Mutating a minibinder against an SGNH hydrolase-type esterase

The starting design was a 65-residue minibinder that laid its β-strands against a mostly helical face of its target, an SGNH hydrolase-type esterase domain-containing protein from Lacticaseibacillus brantae. All structures and binding outcomes here were computer predictions, with nothing measured.

Target: MALGDSLAAGYYTTTEKNSYQYLVANQLKNQGYQVSLDGFWQAGATLQGFASPKINRVIAMVPDIITLEYGTNEQDRTNPNYASPKQYQHQLTSVIATLQAKLPKAKILVLTSWLAETAADYTAVVKQVAKQQHVTVVNLTPIWQETDNISTPATRSFQGQGDNYHPNDAGNRAIAKAIMAQLNHLLK

Starting binder: MIKEFEVLDIDVARGKKWALLAYFNDENIYGIIVEIYKDYEVGDLVEVDVERKGDHYVAKRLIGN

Modelled complex:
């Protein structure tokens, strides 16, 4: 199950199947797993504003694998769901603790912040919370540091025209590869 | 000012090596990404000359880099 924002929604891959969550599902299928890809994602989503209200629906689906992709919109001070690094730490800790209590067999992977001015603060939060809660981190920092992984205004996507911010097809392949590296260890 | 940071990650991008450095206190969490030129390891404690910009830190210099 994928929970996330515009990255999880496929901004800005050429097609929906090239988004990282579909790439991960297909790679698991190619390894011989029976895969059902479900999730909740929306452009501009935050953990507290979008994921937390849906937590009981997530639990009811009894997912085997959960990816949490947040932090990027929380650092936008114009967002009504803005969270300081410390507030995001508490929010992320609370969601993970609830999922662990209700879904003790689920594999939880937390993606770090995407490209933003304060991305390093929110990446540090994810690293600290994951260490404390014993969950897996998927580090996106080196992915968005490579400019070839970022969309441009010339990028044409099923979600619209690209920007200089969201990942393109190459960025989505790199994210999927990073997720699969962790899943290959967790599922052995 | 000089603060003690922990190396949380070491990454390669654009042909360069980068460190995620973090400083934690009871009230705040701060992270900085800096280019590194020496062999650092995750868990190392390092000194960073930083400047506070609003509610985050900006690295001026990683000491001994």
């Amino acid at each position: 199950m994928a929970l996330g924002d515009s990255l999880a929604a496929g901004y800005y891959t050429t097609t929906e199947k090239n988004s990282y969550q579909y790439l991960v599902a297909n790679q698991l299928k190619n390894q011989g797993y029976q895969v059902s890809l479900d999730g909740f994602w929306q452009a501009g989503a935050t953990l507290q504003g979008f994921a937390s209200p849906k937590i009981n629906r997530v639990i009811a689906m009894v997912p085997d694998i959960i990816t949490l992709e947040y932090g990027t919109n929380e650092q936008d001070r114009t967002n009504p769901n803005y969270a300081s690094p410390k507030q995001y730490q508490h929010q992320l800790t609370s969601v993970i603790a609830t999922l662990q209590a209700k879904l003790p067999k689920a594999k939880i992977l937390v993606l770090t912040s995407w490209l933003a001015e304060t991305a390093a603060d929110y990446t540090a939060v994810v690293k600290q919370v994951a260490k404390q809660q014993h969950v897996t981190v998927v580090n996106l920092t080196p992915i968005w540091q490579e400019t070839d992984n970022i969309s441009t205004p010339a990028t044409r996507s099923f979600q619209g025209q690209g920007d200089n911010y969201h990942p393109n097809d190459a960025g989505n392949r790199a994210i999927a590869k990073a997720i699969m590296a962790q899943l290959n260890h967790l599922l052995k | 000012m000089i603060k003690e940071f922990e190396v949380l990650d070491i990454d390669v991008a654009r042909g360069k090596k980068w460190a995620l450095l973090a400083y934690f206190n009871d009230e705040n969490i701060y992270g900085i990404i800096v280019e590194i030129y020496k062999d650092y390891e995750v868990g190392d404690l390092v000194e960073v000359d930083v400047e506070r910009k609003g509610d985050h830190y900006v690295a001026k210099r990683l000491i001994g880099n």

In the middle of the interface, binder Leu8, Leu20, Phe24, Ile29 and Ile33 covered the target helix running from Ala120 to Gln128. Binder Asp11, Ala13, Arg14 and Trp18 met the target stretch from Asn139 to Glu146. Salt bridges joined binder Asp9 to target Lys127 and binder Asp55 to target Arg77.

1. His56→Asn was evaluated for its effect on predicted binding, and the call was neutral. On the binder's fifth strand, histidine had rested against target Thr118, whereas asparagine only grazed Thr118 and Asp121. The ring's contact seemed dispensable, and the starting design remained the current lead.

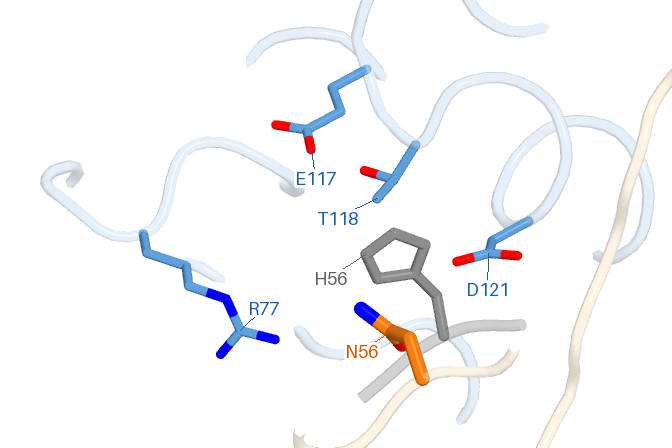
His56→Asn near target Thr118 and Asp121, with the old side chain gray, the new one orange and target residues blue. The close-ups each come from a single predicted structure, whose polar contacts are dashed; the text counts only contacts that most of the models share.

2. Due to Leu8→Val, the predicted interaction was undermined. Leucine had reached from the first strand to target Ala124, while valine lost that contact and merely brushed Lys127. Valine is a carbon shorter and probably could not cover the small alanine, so leucine stayed.

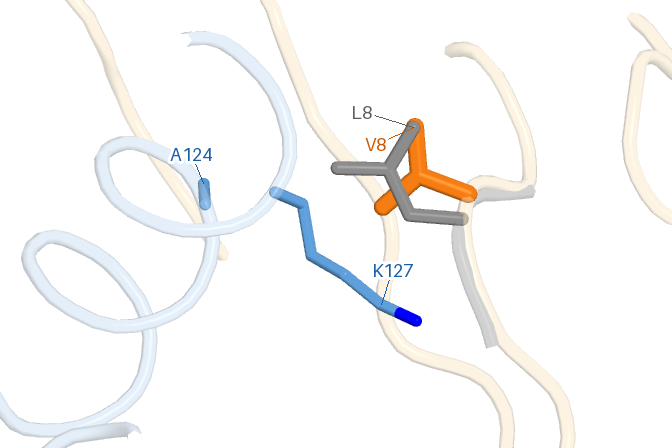
Leu8→Val with target Ala124 and Lys127.

3. Binding-wise, the Asp55→Ser variant was predicted to be unchanged. This binder loop position traded its salt bridge with target Arg77 for a hydrogen bond to the same residue. A neutral polar partner apparently sufficed, but the mutation was not kept.

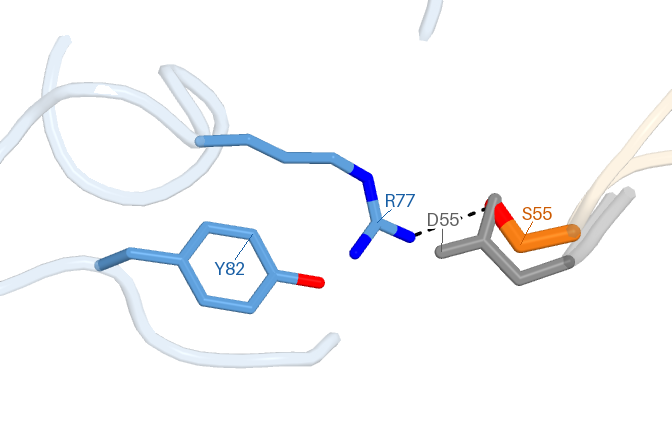
Asp55→Ser with target Arg77 and Tyr82.

4. The Asp9→Glu variant was compared with the current lead, and its predicted binding was judged equivalent. The longer acid on the first strand kept the salt bridge to target Lys127 and also touched Asn139. A flexible lysine can plausibly meet either length. Aspartate stayed.

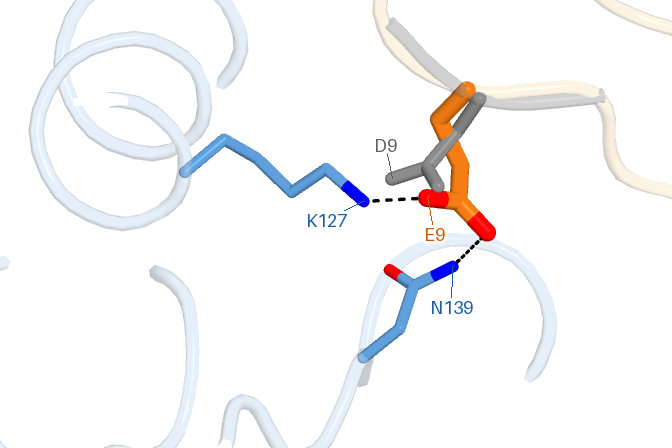
Asp9→Glu with target Lys127 and Asn139.

5. With Lys17→Thr, the modelled complex seemed more loosely bound. Neither residue at this second-strand position made lasting contact with the target, so the contacts did not explain the loss. The mutation was dropped.

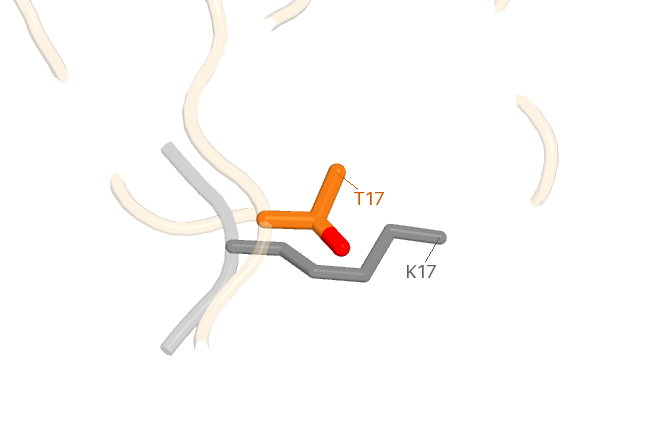
Lys17→Thr, with no target residue close enough to draw.

6. Once Trp18→Gln + Leu20→Met was introduced, the design became a far weaker binder in the prediction. On the second strand, tryptophan had lain against target Gln145, and leucine against Ala120 and Thr123. The variant could not be placed reliably on the target, leaving no new contacts to interpret. Losing a large ring and a branched side chain together may have removed too much shape, but neither mutation could be blamed individually. Both were discarded.

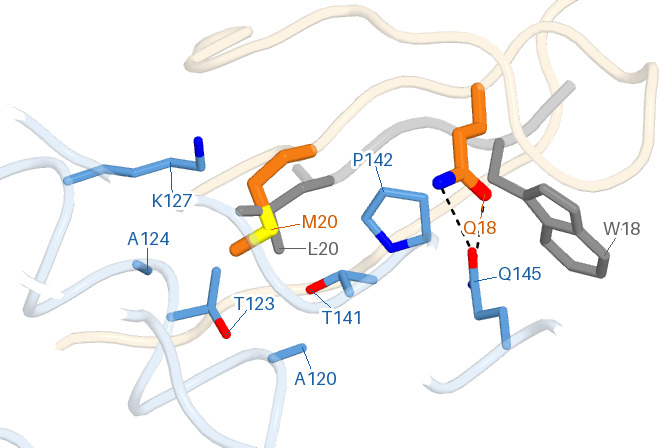
Trp18→Gln + Leu20→Met with target residues including Ala120, Thr123 and Gln145.

7. For Phe24→Tyr + Glu27→Gln, the predicted effect on binding was unfavorable. The second-strand ring still leaned on target Gln128, and binder loop residue 27 still only skimmed Lys86. The added hydroxyl or the lost negative charge near that lysine might have been responsible, though the contacts showed no cause. Neither was kept.

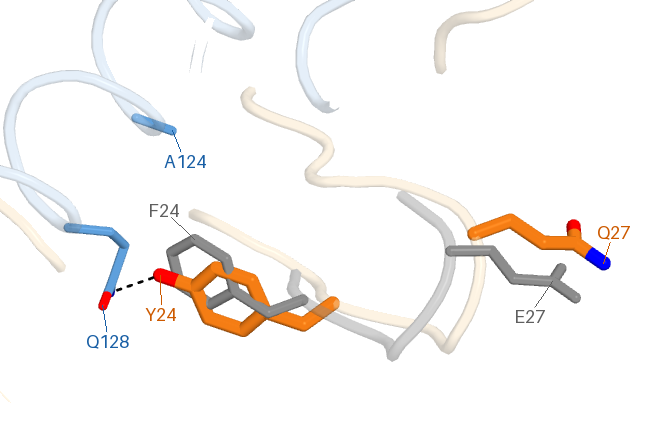
Phe24→Tyr + Glu27→Gln with target Ala124 and Gln128.

8. Due to Arg14→His + Asn25→Tyr, both in binder loops, the computed interaction was severely undermined. Arginine had lain along target Gln145 and Glu146, hydrogen-bonding to the Gln145 backbone and, through its own backbone, to Glu146. Histidine still touched Glu146 but bonded to the Pro142 backbone instead. Tyr25 lost asparagine's faint contact with target Lys86, and binder Asp11 let go of Asn139 and Pro142. This suggested a shifted pose, which either mutation could have caused, and the pair was dropped.

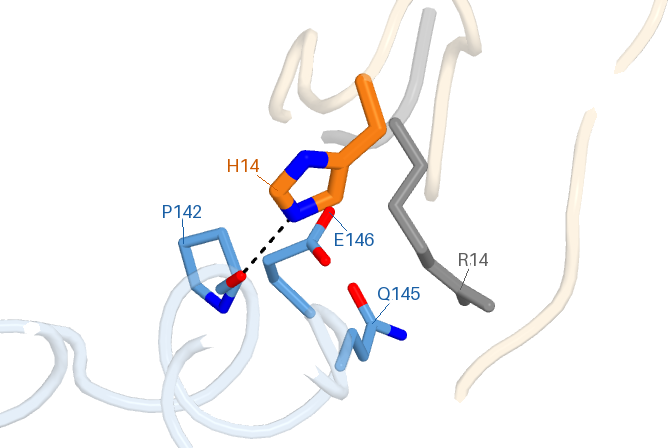
Arg14→His with target Pro142, Gln145 and Glu146, the old binder laid onto the new pose.

9. The Asp11→Tyr variant was improved in predicted binding. Aspartate, on the first strand, had hydrogen-bonded to target Asn139 and touched Pro142. Tyrosine spread across Thr141, Pro142 and Gln145 and hydrogen-bonded to Gln145. Aromatic rings sit well against proline, and the broader coverage probably outweighed the contacts lost elsewhere, between binder Trp18 and target Gln145 and between binder Ile33 and target Trp144. This became the current lead.

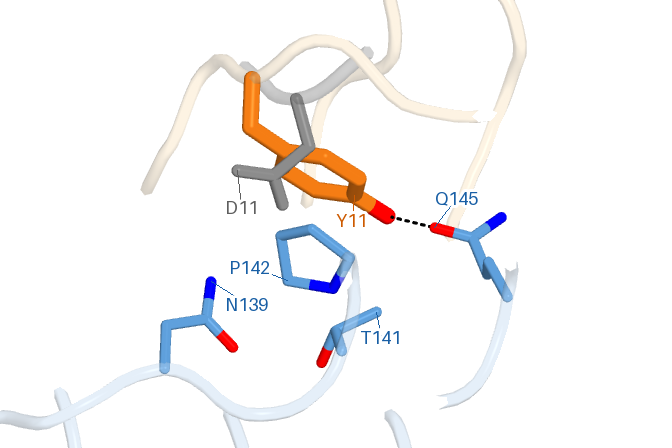
Asp11→Tyr with target Asn139, Thr141, Pro142 and Gln145.

10. Set against the current lead, Leu20→His + Asn25→Thr was judged better in predicted binding. Where leucine had simply touched target Ala120 and Thr123, histidine fitted against Thr123, Ala124 and Lys127 and hydrogen-bonded to Lys127 and the Ala120 backbone. Its ring can both donate and accept a hydrogen bond, which seemed to suit this partly polar helix surface. Thr25 turned a glancing contact with target Lys86 into a hydrogen bond from its own backbone, and binder Leu8 also reached Lys127. The credit could not be divided, and both mutations were carried forward.

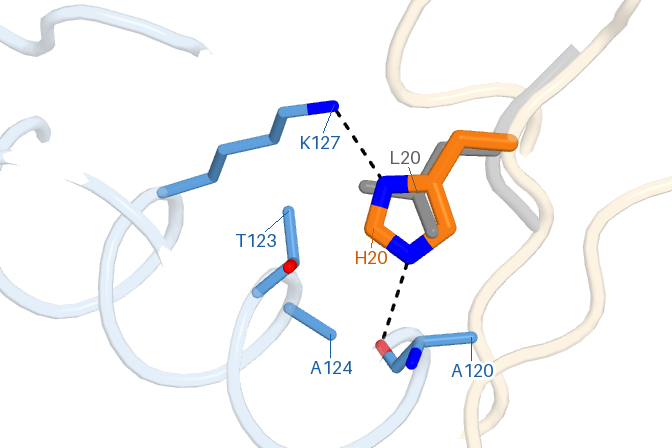
Leu20→His with target Ala120, Thr123, Ala124 and Lys127.

11. With Lys17→Glu + Arg52→Leu, the modelled complex seemed just as tightly bound. These second- and fourth-strand positions stayed clear of the target before and after. Since this pair tolerated even a charge reversal at 17, lost positive charge looked an unlikely explanation for the earlier threonine result. The lead was unchanged.

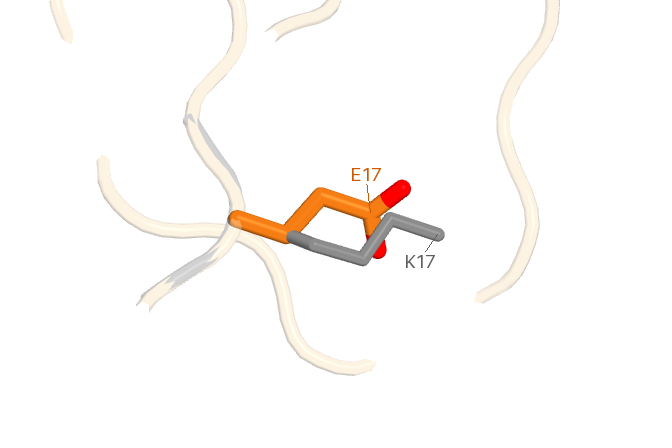
Lys17→Glu, with no target residue near enough to show.

12. Once Arg14→Tyr was introduced, the design became a weaker predicted binder. Tyrosine still lay against target Gln145 and Glu146, but a side-chain hydrogen bond to Glu146 replaced the backbone one. Nearby, binder Tyr11 lost target Thr141 and binder Ala13 lost Gln145. A rigid ring may have fitted this loop poorly, consistent with the histidine variant. Arginine stayed.

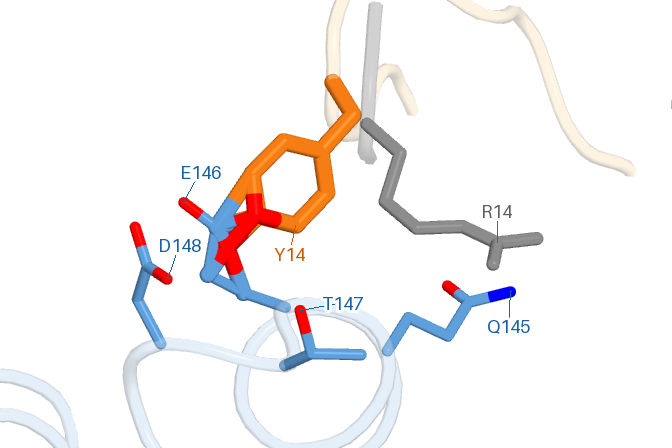
Arg14→Tyr with target Gln145, Glu146, Thr147 and Asp148.

13. Ala59→Val was evaluated next, and the call on predicted binding was neutral. Neither side chain engaged the target from this fifth-strand position, so the extra bulk presumably had nothing to add. Alanine was retained.

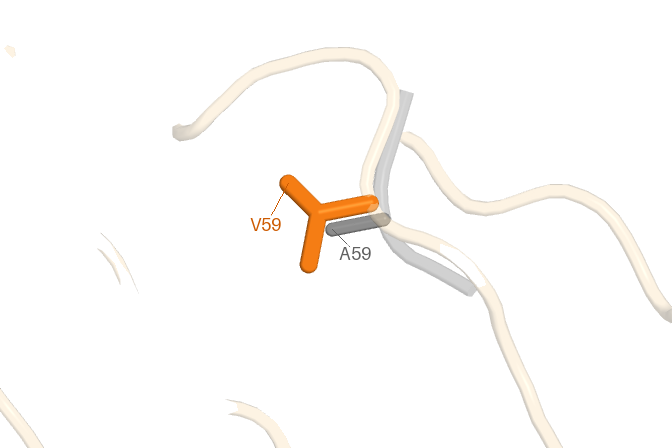
Ala59→Val, with no target residue within drawing range.

14. After Arg14→Met, the predicted interaction was undisturbed. Methionine still ran along target Gln145 and Glu146, although the backbone hydrogen bond disappeared, as did binder Tyr11's contact with Thr141. A long, flexible chain seemed to matter more here than charge or that bond. The lead kept arginine.

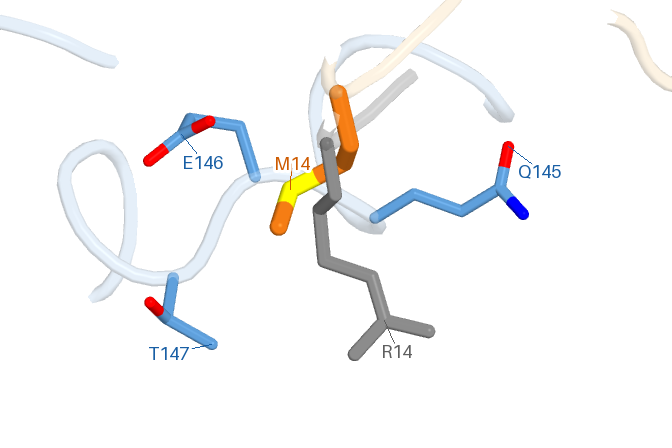
Arg14→Met with target Gln145, Glu146 and Thr147.

15. In predicted binding, the His56→Arg variant was unchanged. Arginine kept the contact with target Thr118 and added a salt bridge to Glu117, while binder Tyr11 again lost Thr141. Exposed ion pairs compete with water and often yield little, which may have applied here. Histidine stayed.

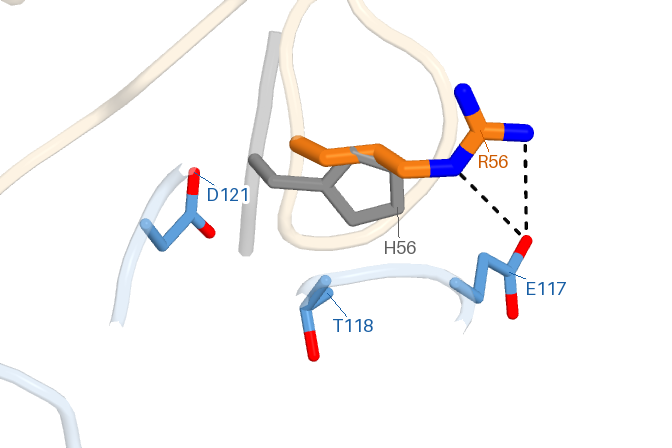
His56→Arg with target Glu117, Thr118 and Asp121.

16. The His20→Tyr variant was compared with the current lead, and its predicted binding was judged far worse. Tyrosine touched target Ala120, Thr123, Ala124 and Lys127 and hydrogen-bonded to the backbones of both alanines, but histidine's bond to Lys127 was gone. Despite the extensive contact, the larger ring may have crowded the helix or served the lysine poorly. The mutation was dropped.

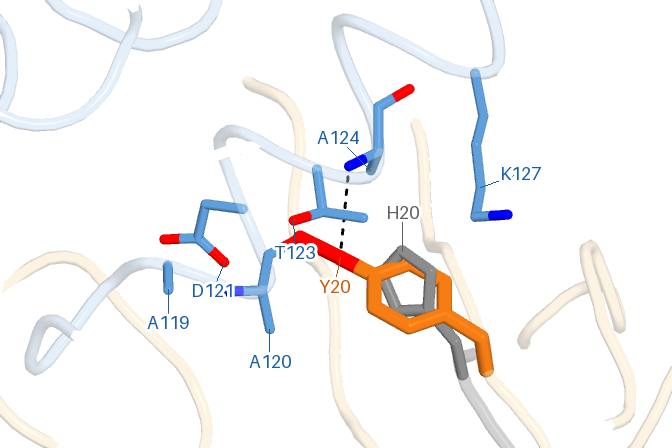
His20→Tyr with target Ala120, Thr123, Ala124 and Lys127.

17. With Leu21→Ala, the modelled complex seemed more tightly bound. Neither residue at this second-strand position held any contact with the target, but neighboring binder His20 now nestled against target Ala120. The smaller side chain perhaps let the strand settle, an indirect effect that the contacts could only suggest. This became the current lead.

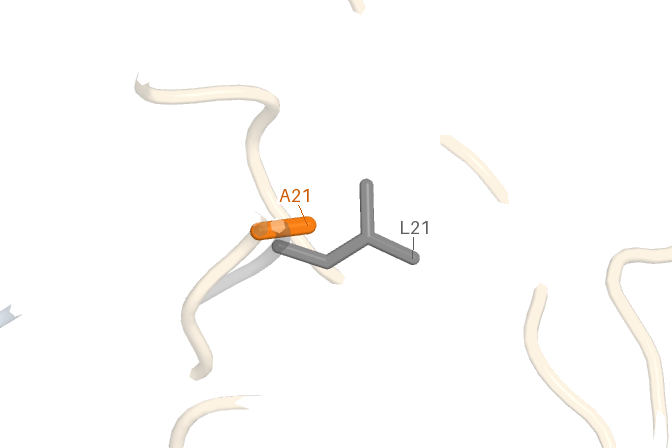
Leu21→Ala, with no target residue close enough to appear.

18. Once Arg14→Lys + His56→Thr was introduced, the design was predicted to be neither a tighter nor a weaker binder. Lysine kept target Gln145 but lost Glu146. Threonine kept target Thr118, gave up the contact histidine now had with Glu117, and hydrogen-bonded to Asp121. This fitted the tolerance already seen at both positions, though opposing effects could have cancelled. The pair was not kept.

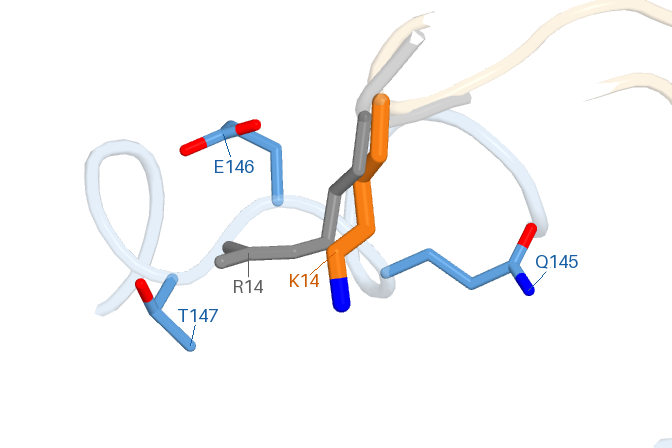
Arg14→Lys with target Gln145, Glu146 and Thr147.

The best design overall was variant 17, carrying Asp11→Tyr + Leu20→His + Leu21→Ala + Asn25→Thr. It was predicted to bind far better than the start, with a confidently modelled interface.

Final binder: MIKEFEVLDIYVARGKKWAHAAYFTDENIYGIIVEIYKDYEVGDLVEVDVERKGDHYVAKRLIGN

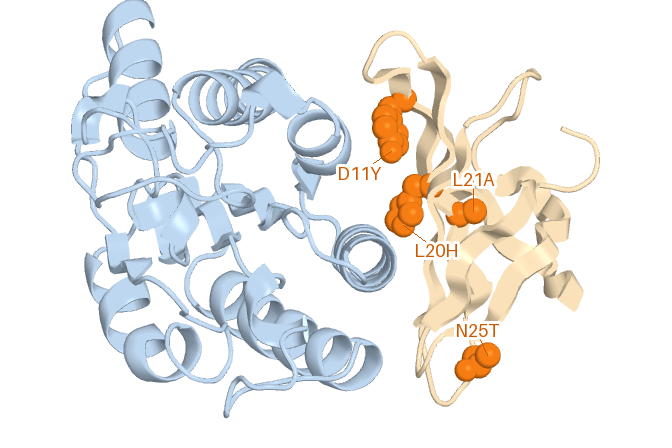
The final complex, with the target pale blue, the binder pale orange and the side chains changed from the start as orange spheres.

For this target, the predictions favored close coverage of two helical patches. At target Thr141, Pro142 and Gln145, they favored tyrosine at binder position 11, offering both a ring and a hydrogen bond, with a long, flexible side chain at 14. Along target Ala120 to Lys127, they favored leucine's reach at binder 8, an acid of either length at 9, and a compact polar histidine at 20. That histidine arrived together with Thr25, whose backbone bonded to target Lys86, and a small alanine at 21 helped without touching the target.

Binder Phe24 against target Gln128, Ile29 against Pro85, Lys86, Gln89 and Val125, and Ile33 against Ala120 and Trp144 also carried the modelled interface, along with a backbone bond from binder Gly31 to target Asp121, though none was tested alone. Binder positions 55 and 56 accepted the polar alternatives tried, and an extra salt bridge there brought no predicted gain. The predictions argued against valine at 8, rings at 14, threonine at 17 and especially tyrosine at 20, as well as the paired mutations tried at 18 and 20, at 24 and 27, and at 14 and 25.